Student: How does a binder grip a helical surface made largely of small side chains, with an isoleucine and a tyrosine to cover and polar groups all around? The target is a DUF5082 domain-containing protein, and the binder is a 65-residue minibinder.

Target sequence: MSGAIIGYTTALYSLKADISIKKEQIIELSMCRKEIKEAKSTLADANKKMTYPYLTSHTWFGHLADTFDDIREEMASASQEIKGVQLTNLVNRIDEKISDLKSEIHSLEHEIHSVERKIEKEKQKQLEEKRGKSHE

Starting binder: SSFDEQMRNLVAAARKLGEYDLAAKAQKLHDAWKEGKITDDQIILAFAGGPDGIAELVREVEAND

Computed backbone of the complex, before any changes:
């Protein structure tokens, strides 16, 4: 009883610190998400460039050159599609973690409100005890 | 837990939160208590008074140094 305010205040500071850490994690994840989105855009641009230059019918085996260009385009497209899917999956995992962190913060905010009510109750109890001692 | 442990935990929590001025004030009150200059009841009442109560007790400790 006598030390209840110290314990509640410690809990309050610890809860606020946990929220601060989780908010920093959300900021870091948001920055990582942005970088992944930029990487997807760069990958799409690189895929366009990988389809050039083409072998022309004037080089060696015109018909064979066309076949090689078709194979290159299929390989480039497949490679970029696979990497694009992997980057999308990373974004989805980041979004899930951010959602979890936001949910955890909301839960911690509810705990903070509960602790704040306990601190206010103890403040009034201490004031009543001080008034009682003054009348003795 | 002992009052000494409670005050150590409070100071650590304040530092972890990044409230360094508050942590320094709490540390000063803890040290004064260890020296016998103030009681645990005085610290408890100070924290019940919020930041103003804490600051007032710190000023009293500093004035008696």
């Amino acid at each position: 009883m006598s030390g209840a305010i110290i314990g509640y205040t410690t809990a309050l500071y610890s809860l606020k610190a946990d929220i601060s850490i989780k908010k920093e994690q959300i900021i870091e994840l948001s920055m990582c998400r942005k970088e992944i989105k930029e990487a997807k855009s760069t990958l799409a641009d690189a895929n366009k460039k990988m389809t050039y230059p083409y072998l022309t019918s004037h080089t060696w085996f015109g018909h064979l050159a066309d076949t090689f260009d078709d194979i290159r385009e299929e390989m480039a497209s497949a490679s970029q599609e696979i990497k694009g899917v992997q980057l999308t999956n990373l974004v989805n995992r980041i979004d899930e973690k951010i959602s979890d962190l936001k949910s955890e913060i909301h839960s911690l905010e509810h705990e903070i409100h509960s602790v704040e009510r306990k601190i206010e109750k103890e403040k009034q109890k201490q004031l009543e005890e001080k008034r009682g001692k003054s009348h003795e | 837990s002992s009052f000494d442990e409670q005050m150590r935990n409070l100071v650590a929590a304040a530092r972890k939160l990044g409230e360094y001025d508050l942590a320094a004030k709490a540390q000063k009150l803890h040290d004064a208590w260890k020296e016998g200059k103030i009681t645990d009841d005085q610290i408890i009442l100070a924290f019940a008074g919020g930041p103003d109560g804490i600051a007032e007790l710190v000023r009293e400790v500093e004035a008696n140094d």

Tutor: It has to bury nonpolar surface without stranding polar groups. At the start, binder helix 1 lies along target I6, T9, T10, Y13 and A17, helix 2 meets Y13, and helix 3 reaches from S2 across to K123 and Q126. Every structure and outcome here is a computed prediction, plausible perhaps, but unmeasured.

Student: Binder Q6 in helix 1 grazes target G3, I6 and T10, while A48 in helix 3 rests on target K123 and Q126. What do Q6L and A48Y do?

Tutor: The mutant is far inferior by the score and has no reliable placement. Tyrosine may be too bulky at 48, but either change could be responsible.

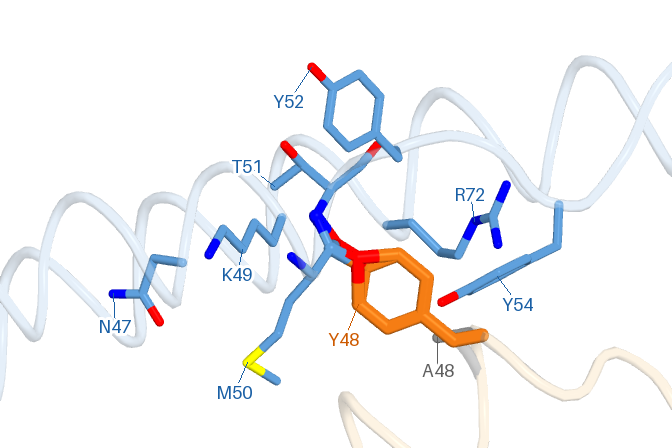
A48Y with the parent superposed, old side chain gray, new one orange, and target residues including Y52, Y54 and R72 blue. In every panel, a dashed line is a polar contact in that particular model; the text counts only contacts that most of the models share.

Student: And A14W with F47S? Binder A14 in helix 1 touches target Y13, and F47 in helix 3 covers target I6 and T9.

Tutor: The modelled interface deteriorates sharply, leaving the binder's position uncertain. Serine presumably gives up nonpolar cover, and tryptophan may crowd the target tyrosine.

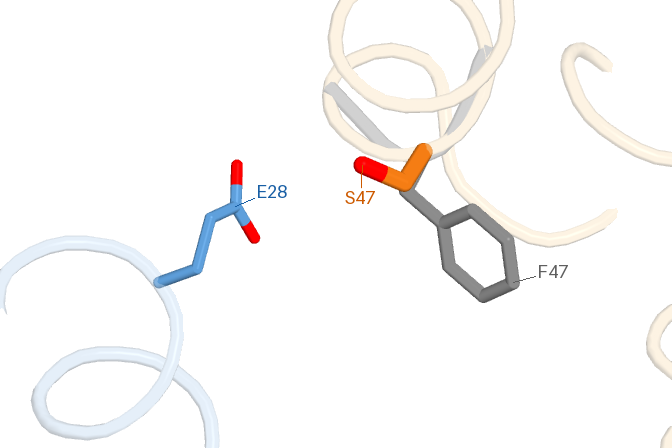
F47S with the parent superposed and target E28 drawn.

Student: In helix 1, binder K16 touches target A17 and forms a salt bridge with D18, while binder L17 contacts target Y13, K16 and A17. What about K16F and L17Y?

Tutor: By the score this is much inferior, and no trustworthy arrangement emerges. Phenylalanine cannot keep the charge pair, and two adjacent rings may fit poorly.

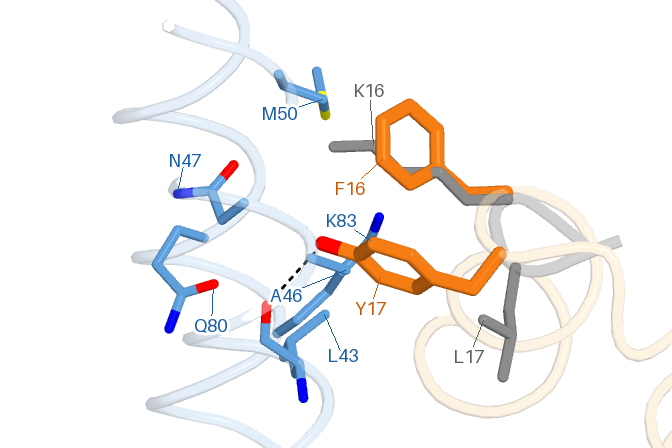
L17Y and K16F with the parent superposed, beside target L43, M50 and Q80.

Student: Suppose that salt-bridging lysine changes by K16N, along with I43E in helix 3, where the isoleucine only brushes target I6?

Tutor: The mutant is again far inferior, with no dependable contacts to read. Asparagine lacks the positive charge, and glutamate might disturb the binder's own packing.

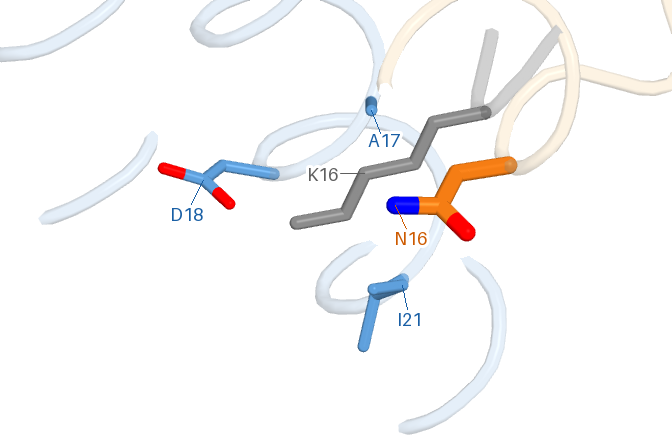
K16N with target A17, D18 and I21.

Student: Binder A13 in helix 1 sits against target T10, and A48 against target K123 and Q126. How do A13Q and A48S fare?

Tutor: The modelled interface deteriorates greatly, and the docking is unresolved. Both changes add polar groups that may be costly to bury.

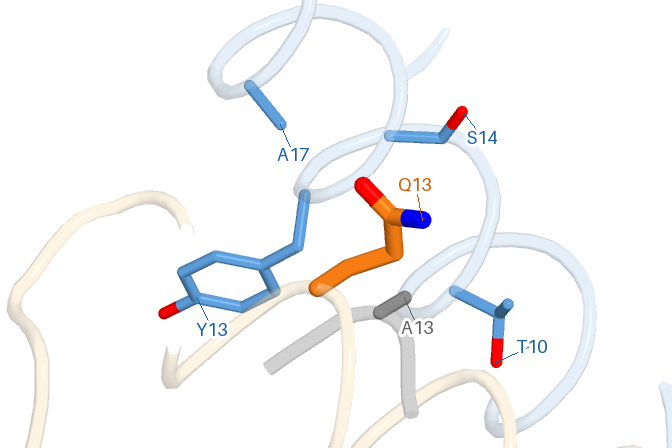
A13Q with target T10, Y13, S14 and A17.

Student: What of L17K and L22Y? Binder L17 touches target Y13, K16 and A17, and L22 reaches the same tyrosine from helix 2.

Tutor: That mutant is inferior by a wide margin and cannot be placed with confidence. A charge and a larger ring may spoil the nonpolar surroundings of target Y13.

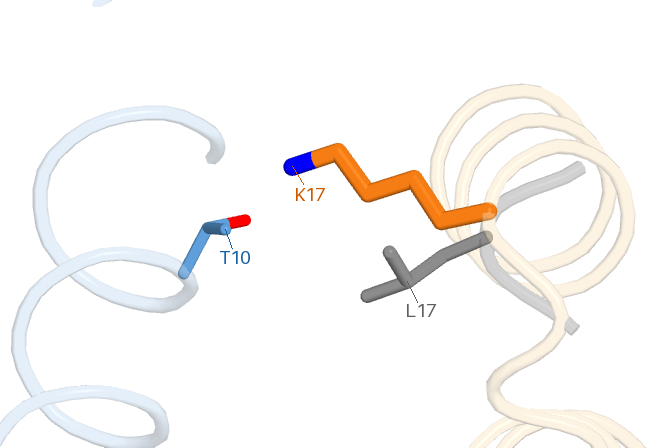
L17K with the parent superposed and target T10 drawn.

Student: Binder L10 in helix 1 lies on target I6, T9 and Y13, and I44 in helix 3 on target S2. What follows from L10Q and I44R?

Tutor: A large deterioration of the modelled interface, with no settled binding mode. Making a central leucine polar is a plausible cause, though the arginine may contribute.

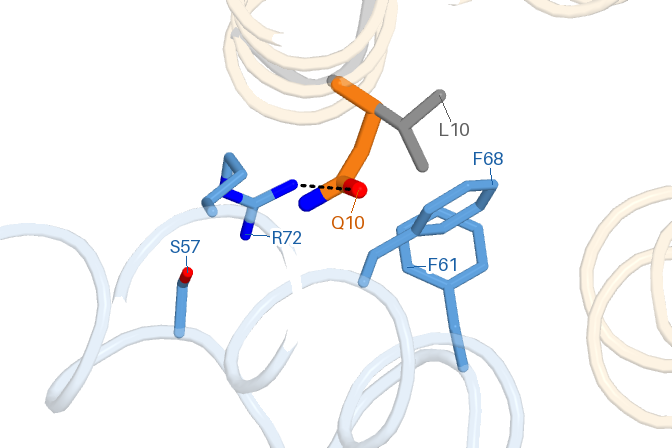
L10Q with the parent superposed, beside target S57, F61, F68 and R72.

Student: How about L17G and F47V? The leucine contacts target Y13, K16 and A17, and the phenylalanine target I6 and T9.

Tutor: The mutant is superior by the score and becomes the parent sequence. Binder V47 covers target I5, I6 and T9, while G17 hardly reaches target A17. Binder L10 gains a backbone hydrogen bond to target T10, and I44 meets target I6, although packing on target Y13 by A14 and on target Q126 by A48 is lost. Smaller side chains may let the helices settle differently, but neither change is tested alone.

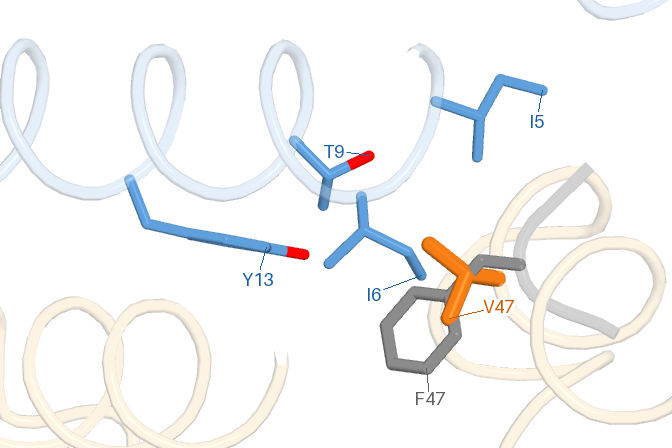
F47V with target I5, I6, T9 and Y13.

Student: Binder A14 now only skims target Y13, and G49 in helix 3 has no steady partner. What do A14M and G49N do?

Tutor: The modelled interface improves, and both enter the parent sequence. Binder M14 lies against target Y13, N49 hydrogen-bonds to target K123, and A48 packs against that lysine. Flexible methionine may mould to the ring while the amide supplies an acceptor. Together they seem to outweigh losing the A13 contact with target T10 and the salt bridge to target D18.

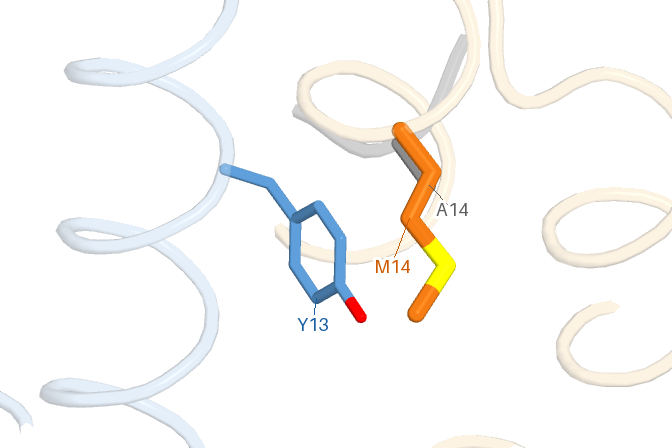
A14M with target Y13.

Student: And L22I with V47Y, where the leucine touches target Y13 and the valine now rests on target I6 and T9?

Tutor: The result is about level, so the parent sequence stays. Both new residues keep those partners. The salt bridge to target D18 returns, among other gains, but binder Q6, L10 and I44 lose target I6, so the effects may cancel.

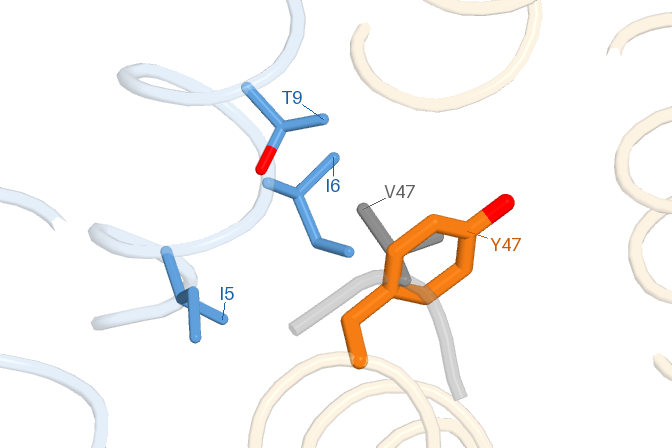
V47Y with target I5, I6 and T9.

Student: In helix 1, binder M7 contacts target I6, and A13 now contacts target Y13. What about M7F and A13I?

Tutor: The score hardly moves. Binder F7 keeps target I6, I13 adds target S14, and L45 reaches target K123. However, binder Q6 and K16 lose their packing, so added bulk appears just to redistribute contact.

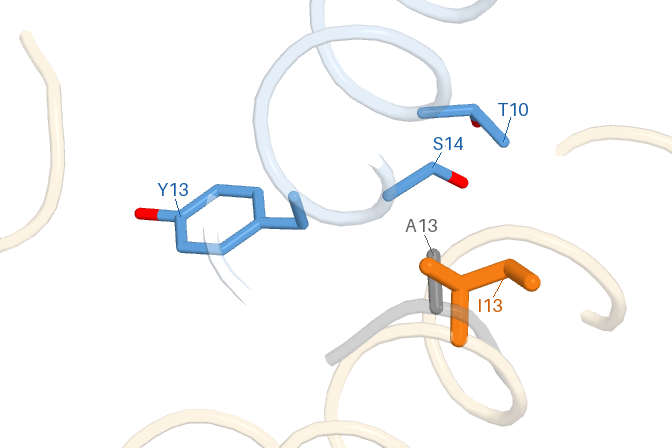
A13I with target T10, Y13 and S14.

Student: Binder N9 in helix 1 grazes target T10, and I44 lies on target S2, I5 and I6. How do N9Y and I44N compare?

Tutor: About equal to the parent sequence. Binder Y9 remains marginal, while N44 touches target S2 and hydrogen-bonds to its backbone. That bond may compensate for the lost isoleucine contacts.

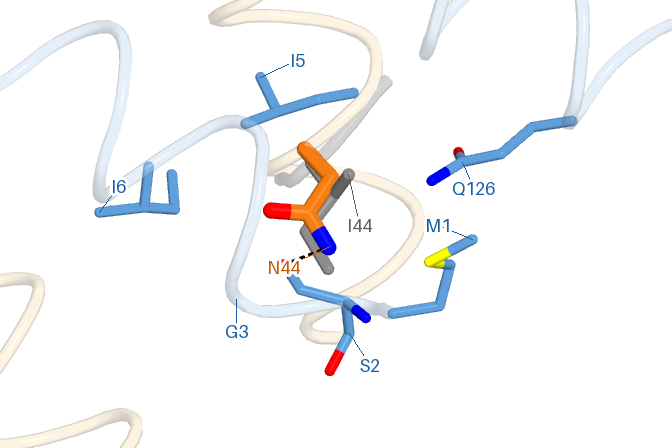
I44N with target S2, I5 and I6.

Student: What happens with V47L and A48L? The valine covers target I6 and T9, and the alanine target I5 and K123.

Tutor: The modelled interface holds roughly steady. Binder L48 adds target E122 and Q126, but L47 keeps only target I6, which binder L10 and I44 let go. Gains at the edge may be paid for in the centre.

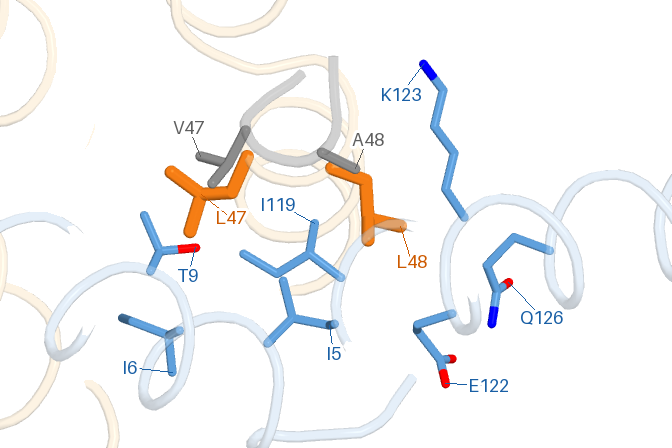
A48L and V47L with target I5, I6, E122, K123 and Q126.

Student: And N9Q with L45D? Binder N9 is barely within reach of target T10, and L45 in helix 3 has no lasting target contact.

Tutor: This mutant is comparable by the score. Binder Q9 stays peripheral, and D45 forms a salt bridge with target K130. Exposed charge pairs often yield little because water already solvates both partners, which may apply here.

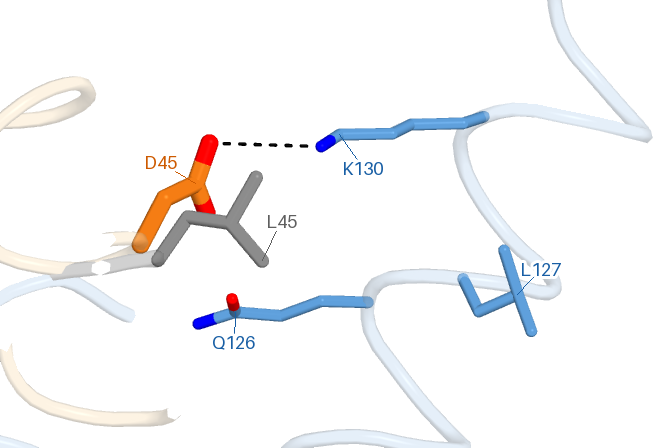
L45D with target Q126, L127 and K130.

Student: Binder A13 rests on target Y13, and I43 brushes target I6. What do A13S and I43V give?

Tutor: Essentially a tie, so the parent sequence is retained. Binder S13 touches target T10 instead, and V43 has no steady target contact. These modest changes probably disturb little.

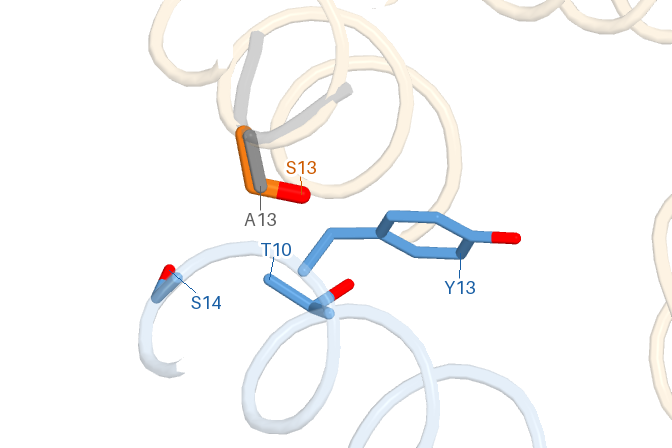
A13S with target T10, Y13 and S14.

Student: What about G17A and I44S? Binder G17 scarcely meets target A17, and I44 contacts target S2, I5 and I6.

Tutor: The mutant is superior by the score and takes over as the parent sequence. Binder A17 packs against target Y13 and A17, while S44 touches target S2 and hydrogen-bonds to its backbone. Binder F3, Q6 and A13 also gain target I6, G3 and T10, respectively. Alanine probably fills a small gap and steadies the helix better than glycine, though its share cannot be separated from serine's.

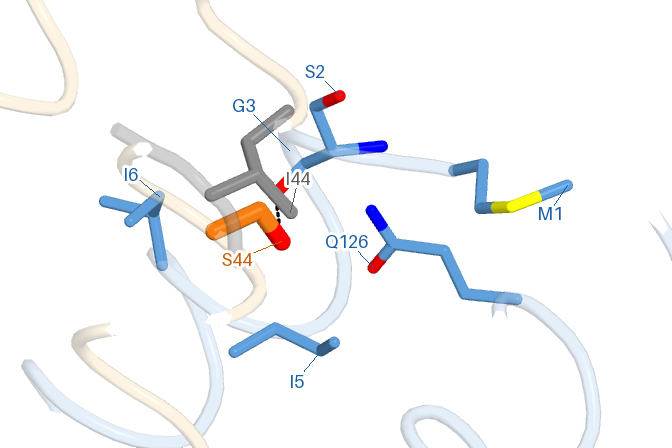
I44S with target S2, G3, I5 and I6.

Student: In helix 3, binder D40 touches target S2, and S44 bonds to that residue's backbone. How do D40S and S44T fare?

Tutor: The score is much the same. Binder S40 loses contact, and T44 touches target S2 and I5 without the hydrogen bond. Binder F3, Q6 and M7 also lose contacts, so the interface does not readily explain the tie.

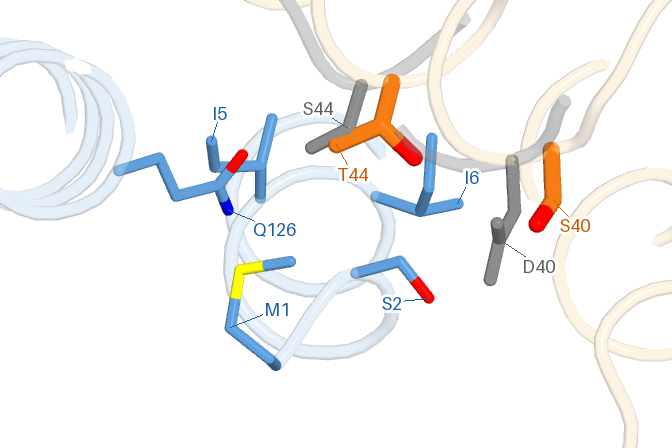
S44T and D40S with target S2, I5 and I6.

Student: Binder Q6 lies on target G3 and I6, and A48 on target I5 and K123. What of Q6G with A48L?

Tutor: The modelled interface neither improves nor deteriorates appreciably. Binder L48 adds target M1, E122 and Q126, but G6 only skims the target, and S44 trades target S2 for M1. This looks like another even exchange.

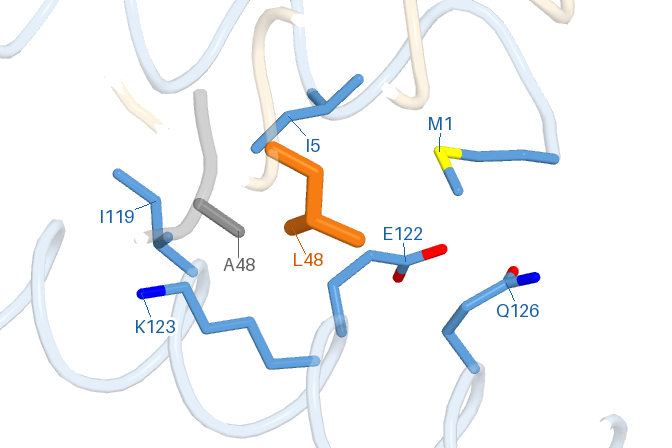
A48L with target M1, I5, E122, K123 and Q126.

Student: And K16Q with L45F? Binder K16 now just grazes target A17, and L45 rests on target L127.

Tutor: The mutant is on a par with the parent sequence. Each new residue keeps the old contact, suggesting that neither the charge at 16 nor a ring at 45 matters much here.

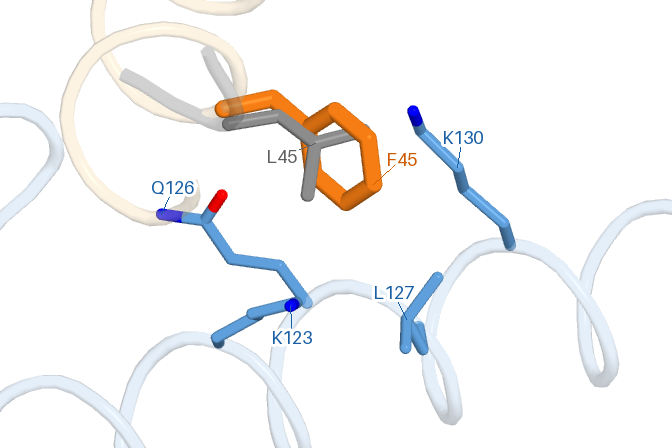
L45F with target K123, Q126, L127 and K130.

Student: Which sequence ranks highest overall?

Tutor: The one carrying A14M, L17A, I44S, F47V and G49N relative to the start. It is far superior to the start by the score, and its interface is predicted with confidence.

Final binder: SSFDEQMRNLVAAMRKAGEYDLAAKAQKLHDAWKEGKITDDQISLAVANGPDGIAELVREVEAND

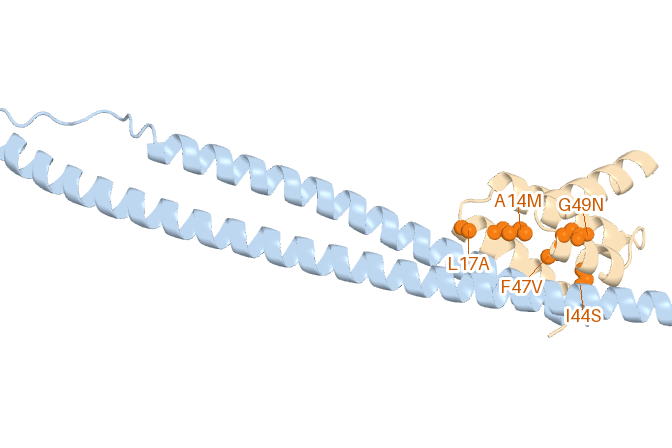
The whole final complex, target pale blue and binder pale orange, with side chains that differ from the start as orange spheres.

Student: So what does this target want from a binder?

Tutor: The predictions favor nonpolar cover for two patches. Binder F3, M7, L10 and V47 gather around target I6, with L10 also making a backbone hydrogen bond to target T10. Binder A13, M14, A17 and L22 surround target Y13, where the favored combination is flexible methionine at 14 and a small residue at 17. Position 47 accepts valine, leucine or tyrosine, with no advantage from extra size.

At the edges, the predictions favor short polar residues with partners: binder S44 for the backbone of target S2, although threonine does about as well, and N49 for target K123. Alanine suffices at 48, and changes at 9 and 45 bring no evident gain.

They argue for avoiding glutamine at binder 10 or 13, tryptophan at 14, tyrosine or lysine at 17, tyrosine at 22, glutamate at 43, arginine at 44, serine at 47, and tyrosine or serine at 48. Each of those warnings comes from a paired change in the starting sequence, so the blame on any single residue remains an inference.